Interviewer: An arginine on one target helix lies against a heavy-chain tryptophan while pairing with a light-chain aspartate. It belongs to a phospholipase D-like domain-containing protein from Actinomycetes, possibly a single domain of it, and the binder is an antibody Fv.

The target is: MRTKPRNGLAIGDLLAAVLLSELCAPSAELWLVSGWLTDIPVLNNQTGQYDALVGEQRRSHLLLTDVLATIADRGAELHVAIRQVDHNERFAQRIIDRVDRGKVSVYRGADLHEKFLVGDDWLMKGSMNFTWNGVQVNEEHIDLEVGRQNAAQQRLELRTRWIEVE

The starting Fv is: VH: QVQLKESGPGLVAPSQSLSITCTVSGFSLSEYAVSWIRQPPGKGLEWLGVIWGSGYTLYNSAFLSRLSISKDNSKSQVFLKMNSLQTDDTAIYYCVRIRYDALDVWGAGTTVTVSS VL: DVLMTQTPLSLPVSLGDQASISCRSSQSLDLGGGYNTLEWYLQKPGQSPQLLIYKVSNRFSGVPDRFSGSGSGTDFTLKINRVEAEDLGLYYCFQETEKQDTFGGGTKLEIK

How should I read this interface?

Designer: All structures and binding effects here are computed predictions, not measurements. Numbering runs sequentially along each chain; antibody residues are marked heavy or light, and unmarked residues are the target's. That arginine is R90, and its partners are heavy W52 and light D101. Its helix also presents D86, E89, Q93, R94 and D97.

Interviewer: The opening round is light L31F. What happens?

Designer: The leucine, in CDR-L1, grazes T38, R94 and W132. Predicted binding is about the same, so the starting design remains the current lead. Phenylalanine only brushes W132, and new hydrogen bonds from light Y35 to R94 and light E98 to H87 bring no net gain.

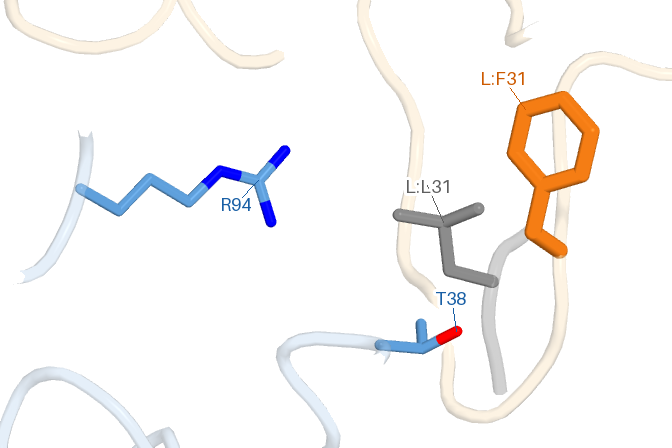
Light L31F near T38 and R94, with the old side chain gray, the new one orange and target residues blue. These views use one predicted model apiece and draw its polar contacts as dashes; the discussion ignores those that don't recur across predictions.

Interviewer: What about heavy Y32E+Y100E with light D101L?

Designer: Heavy Y32 skims Q93 and D97, heavy Y100 rests on D97 with a backbone hydrogen bond, and light D101 pairs with R90. The combination is expected to reduce affinity and is dropped. No reliable pose emerges, but losing a salt bridge and placing acids near D97 could both hurt.

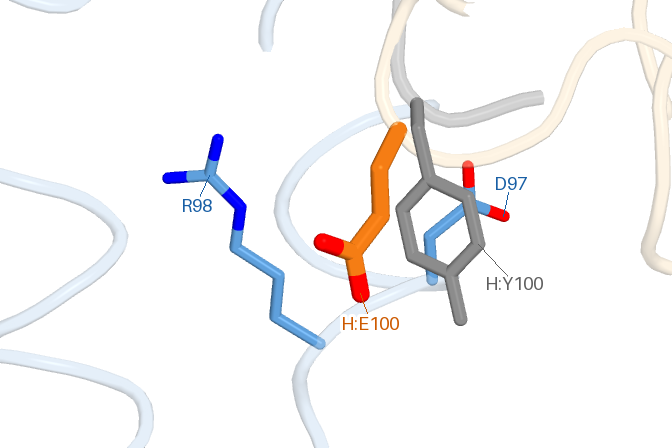
Heavy Y100E beside D97 and R98.

Interviewer: And heavy E31G+T57P+L58F with light Y35A?

Designer: The heavy E31 backbone bonds to Q93, heavy T57 has no steady contact, heavy L58 lies against D86, and light Y35 against R59 and L63. This design is predicted to bind better and becomes the current lead. Glycine and phenylalanine preserve their predecessors' contacts, proline adds none, and alanine scarcely reaches L63. Heavy A33 loses its bond to Q93, and heavy R99 its salt bridge to D97, so the contacts don't explain the gain.

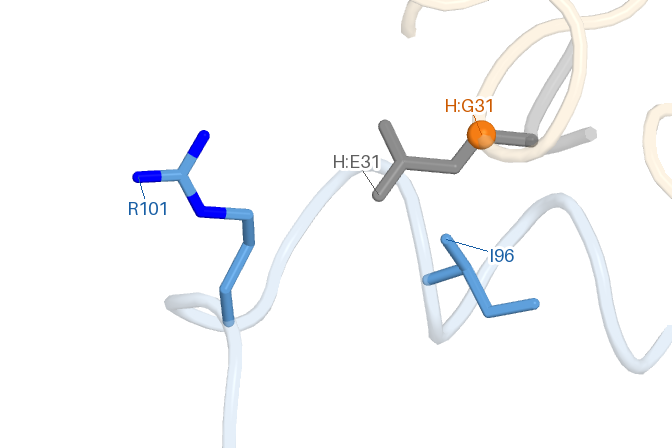
Heavy E31G with target I96 and R101.

Interviewer: How does heavy G53S with light G33D+T37Y fare?

Designer: Heavy G53 and light G33 make backbone hydrogen bonds to Q93 and S60 respectively, while light T37 has no stable partner. The modelled interaction gets stronger, and all three carry forward. Serine adds a side-chain bond to Q93. Aspartate hydrogen-bonds to H61 and nestles against P41 and W132. Tyrosine bonds to D39 and lies against L63 and R94. Longer side chains plausibly reach unused surface, though this round cannot apportion credit.

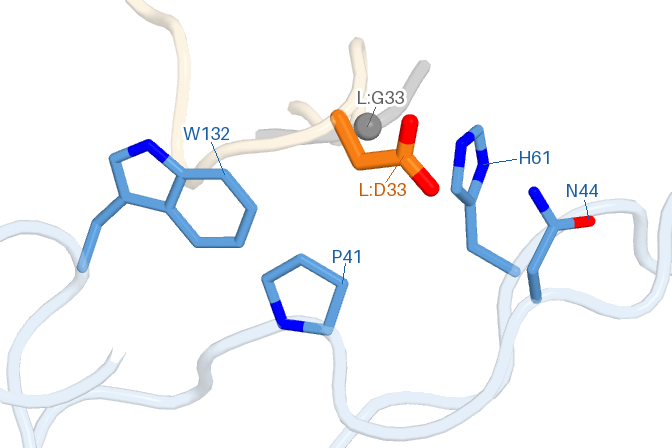
Light G33D among P41, N44, H61 and W132.

Interviewer: What comes of heavy Y56T+F58R with light D33I?

Designer: Heavy Y56 covers Q84, V85, D86 and E89, heavy F58 meets D86, and light D33 engages P41, H61 and W132. Predicted binding hardly moves, so the current lead stays. Threonine retains only D86 and E89, and isoleucine just grazes W132. Arginine forms a salt bridge with D86, perhaps offsetting those losses despite sitting near the positive R90.

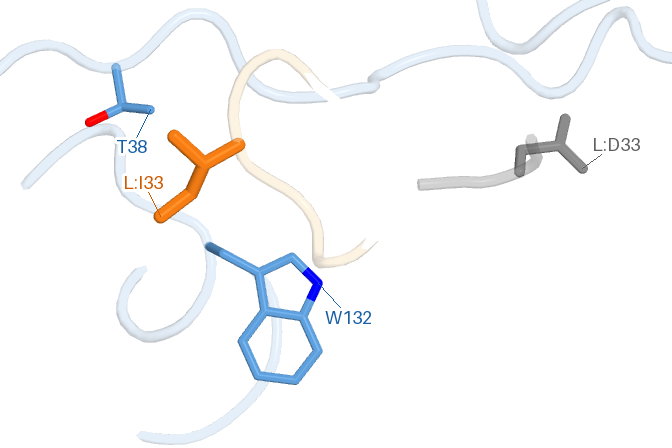
Light D33I near T38 and W132, with the old binder laid onto the new pose.

Interviewer: And heavy F58H alone?

Designer: The phenylalanine, in CDR-H2, rests against D86. This substitution is expected to enhance affinity and joins the current lead. Histidine rests there too, while a backbone bond from light K99 to R90 disappears. A compact polar ring may suit the acidic neighbour better, but no new bond accounts for the gain.

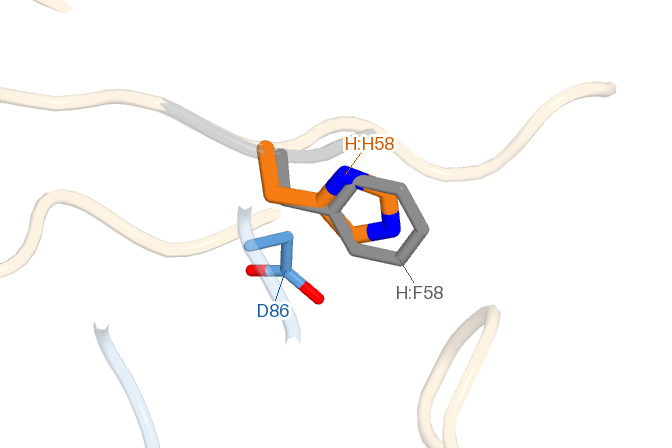
Heavy F58H beside D86.

Interviewer: What does heavy H58Y with light L31V+T97Y do?

Designer: Heavy H58 contacts D86, light L31 skims T38 through P41 and W132, and light T97 brushes R90. Predicted binding is weaker, so the set is discarded. The replacements touch much the same residues, but light A35 leaves P41 and light Y37 loses a hydrogen bond to R98. Those indirect losses may matter, as may removing the histidine.

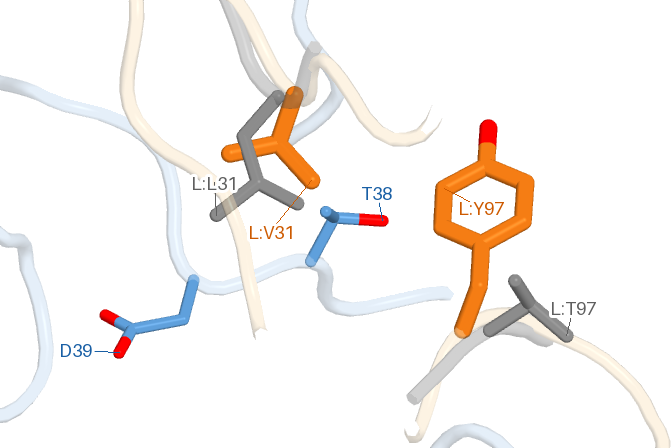
Light L31V+T97Y with T38 and D39.

Interviewer: How about heavy W52I+H58R with light K55R?

Designer: Heavy W52 hydrogen-bonds to D86 and spans E89, R90 and Q93. Heavy H58 adjoins D86, and light K55 pairs with D66 close to R98. The variant is predicted to bind far worse and is rejected. It has no dependable pose. I suspect isoleucine cannot replace the broad, hydrogen-bonding indole, although that substitution isn't isolated.

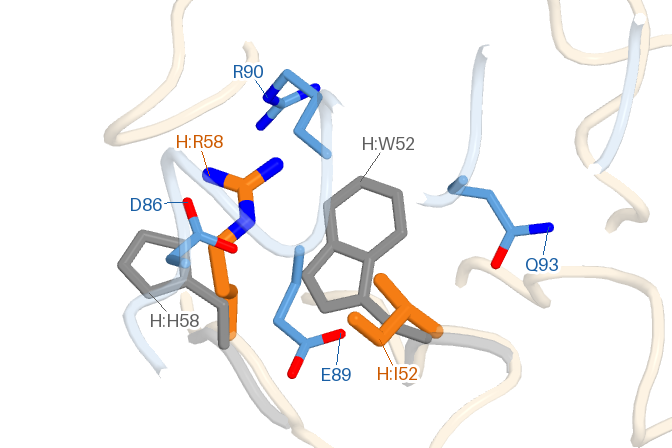
Heavy W52I+H58R laid onto the earlier pose, near D86, E89, R90 and Q93.

Interviewer: And heavy R99N with light G32A+T97N+E98R?

Designer: Light E98 lies against H87. The others make glancing contacts: heavy R99 with D97, light G32 with P41 and W132, and light T97 with R90. The modelled interaction gets much weaker, and none is kept. The new contacts are uncertain, but turning an acid into arginine near H87 and R90 could introduce repulsion.

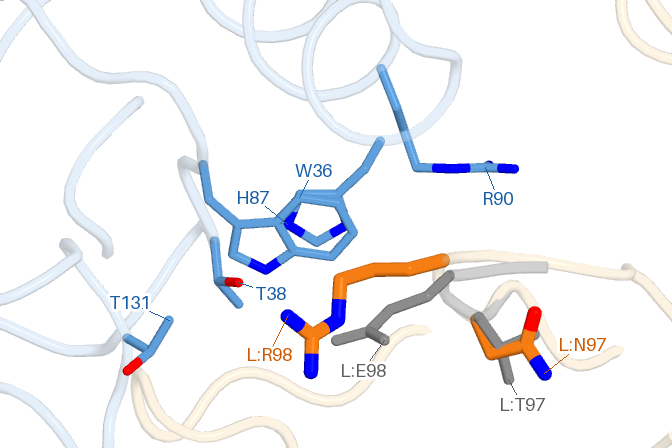
Light E98R+T97N laid onto the earlier pose, with W36, T38, H87, R90 and T131.

Interviewer: What happens with the reversion light D33G?

Designer: The aspartate bonds to H61 through both backbone and side chain, and touches W132. Removing it is predicted to be harmless, though the current lead keeps it. Glycine still makes the backbone bond. The side chain therefore looks dispensable, suggesting that the earlier gain owes more to heavy S53, light Y37 or both.

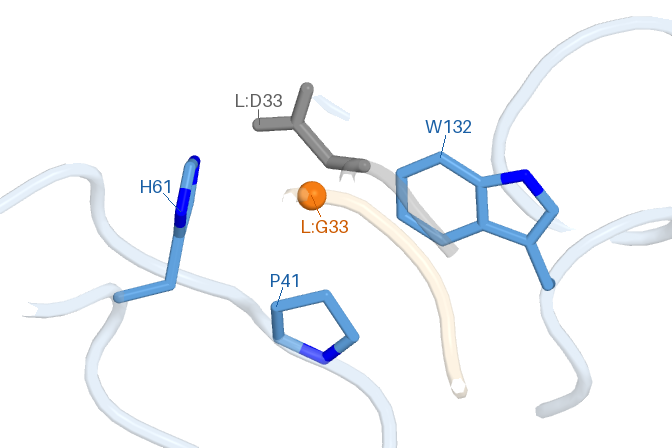
Light D33G beside P41, H61 and W132.

Interviewer: What of heavy S54W+D101W with light T97W?

Designer: Heavy S54 hydrogen-bonds to E89, heavy D101 forms salt bridges with R94 and R98, and light T97 skims R90. Together the substitutions are expected to reduce affinity sharply, so they are dropped. No pose is trustworthy. Crowding by the large rings and loss of charge pairing are both plausible causes.

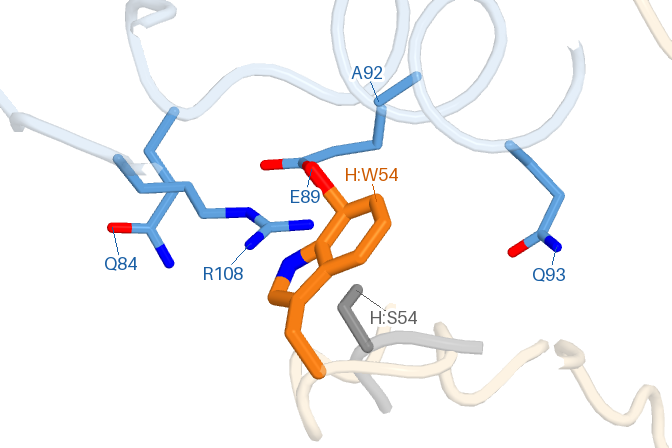
Heavy S54W among Q84, E89, A92, Q93 and R108.

Interviewer: And heavy S54R+Y56F+I98E with light G32E?

Designer: Heavy S54 bonds to E89, and heavy Y56 covers Q84 through D86 and E89. Heavy I98 grazes D97, as light G32 does P41 and W132. This set is predicted to be very harmful and is left behind. With the geometry unresolved, I can only suggest that losing the serine's bond or putting an acid beside D97 is costly.

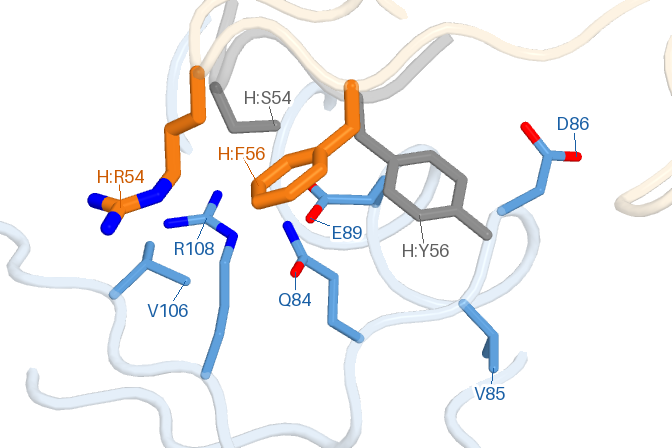
Heavy Y56F+S54R laid onto the earlier pose, near Q84, V85, D86, E89 and R108.

Interviewer: How does heavy S53T with light Y37R+K55W+D101Y turn out?

Designer: Heavy S53 bonds to Q93, and light Y37 to D39 and R98. Light K55 pairs with D66, and light D101 with R90. Predicted binding is far weaker, and the current lead stands. The pose shifts: threonine only brushes Q93 and its surroundings, arginine presses against the like-charged R90, and tryptophan finds no steady partner. The new tyrosine hydrogen-bonds to D86 and R90, which apparently cannot make up for the lost salt bridges and other contacts.

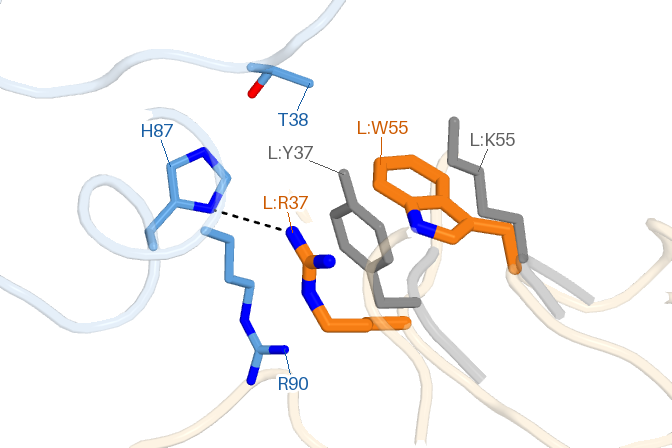
Light Y37R+K55W with T38, H87 and R90, the old binder laid onto the new pose.

Interviewer: What about light T97S?

Designer: This CDR-L3 threonine scarcely reaches R90. The modelled interaction is essentially unchanged, and threonine stays. Serine sits just as loosely, so the methyl group seems unimportant. Light Y37 loses its bond to R98 without evident cost.

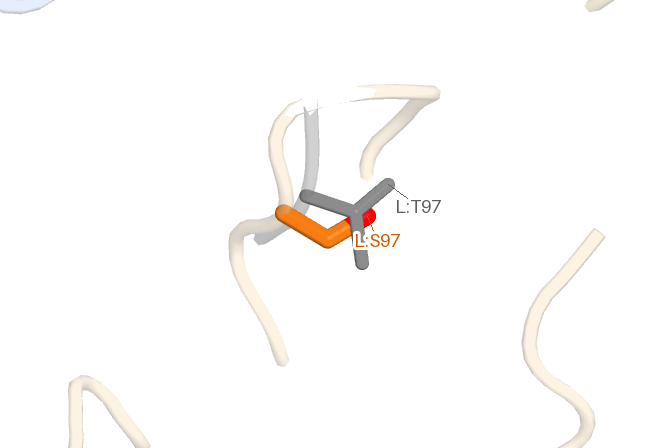
Light T97S, with no target residue close enough to draw.

Interviewer: And heavy Y56N?

Designer: The tyrosine spreads across Q84, V85, D86 and E89. The variant is predicted to bind worse and is set aside. Asparagine hydrogen-bonds to E89 but gives up the rest, and heavy W52 loses its bond to D86. Broad coverage probably matters here; the earlier threonine may be tolerated because it retains D86 and comes with an arginine that pairs there.

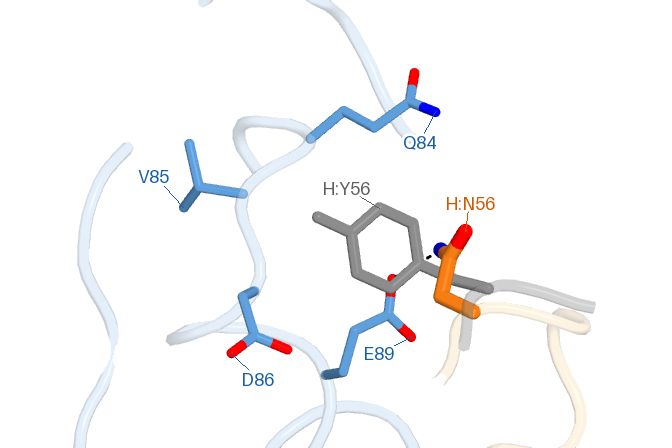
Heavy Y56N beside Q84, V85, D86 and E89.

Interviewer: What follows from heavy H58F+Y100K with light K55R?

Designer: Heavy H58 meets D86, heavy Y100 now only skims D97, and light K55 pairs with D66. Predicted affinity stays about level, leaving the current lead in place. Phenylalanine keeps D86, lysine lies against D97 and R98, and arginine retains D66 while reaching R59, H61 and L63. However, heavy D101 loses R94, and the arginine has positive neighbours, so gains and losses may cancel.

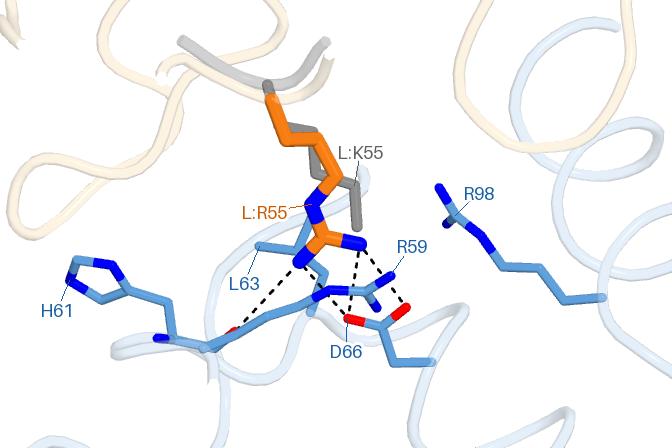
Light K55R among R59, H61, L63, D66 and R98.

Interviewer: And heavy S53A with light G32F+A35Y+E96N?

Designer: Heavy S53 bonds to Q93, light G32 brushes P41 and W132, light A35 rests on P41, and light E96 pairs with R90 and R94. The modelled interaction gets weaker, so these are not adopted. Phenylalanine settles against P41 and W132, and tyrosine against L63, but alanine and asparagine forfeit the Q93 bonds and the salt bridges. Light D33 also releases H61. Added packing seemingly cannot repay those polar losses.

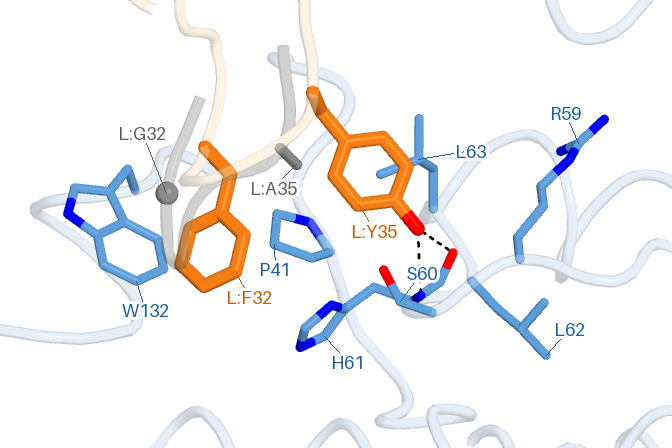
Light A35Y+G32F near P41, R59, H61, L63 and W132.

Interviewer: Which design comes out best overall?

Designer: The one carrying heavy E31G+G53S+T57P+L58H and light G33D+Y35A+T37Y. It is predicted to bind far better than the start, with a confidently modelled interface.

Its sequence is: VH: QVQLKESGPGLVAPSQSLSITCTVSGFSLSGYAVSWIRQPPGKGLEWLGVIWSSGYPHYNSAFLSRLSISKDNSKSQVFLKMNSLQTDDTAIYYCVRIRYDALDVWGAGTTVTVSS VL: DVLMTQTPLSLPVSLGDQASISCRSSQSLDLGDGANYLEWYLQKPGQSPQLLIYKVSNRFSGVPDRFSGSGSGTDFTLKINRVEAEDLGLYYCFQETEKQDTFGGGTKLEIK

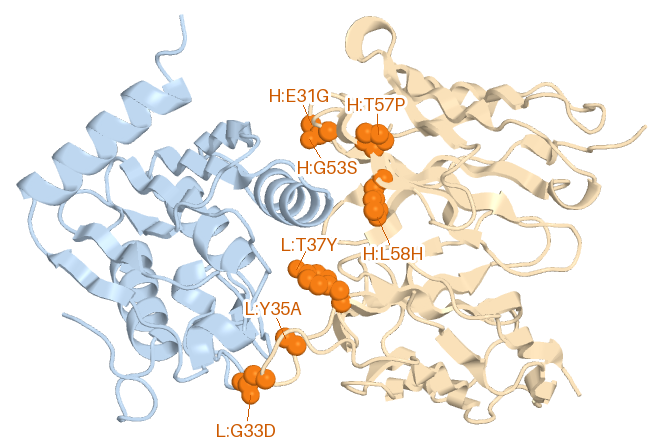
The whole final complex, with the target pale blue, the binder pale orange and side chains that differ from the start as orange spheres.

Interviewer: What does this target want from a binder?

Designer: The predictions favor rings and small hydrogen-bonding side chains in CDR-H2. Heavy W52 and Y56 cover the surface around D86 and E89, histidine suits heavy position 58, and serines at heavy 53 and 54 bond to Q93 and E89. Of these, only positions 56 and 58 have support from single substitutions.

They also favor acids facing the arginines: light D101 at R90, light E96 at R90 and R94, and heavy D101 at R94 and R98. Light Y37 extends the interface to D39 and L63, and light K55 supplies a positive charge for D66. Light position 33 manages with a backbone bond alone, and light 97 accepts either threonine or serine.

The warnings come mostly from combined substitutions, so they are less certain. The predictions argue against shrinking the CDR-H2 aromatics, replacing the serines with bulkier residues, removing the paired acids, or placing new acids beside D97 and uncompensated positive charge beside R90.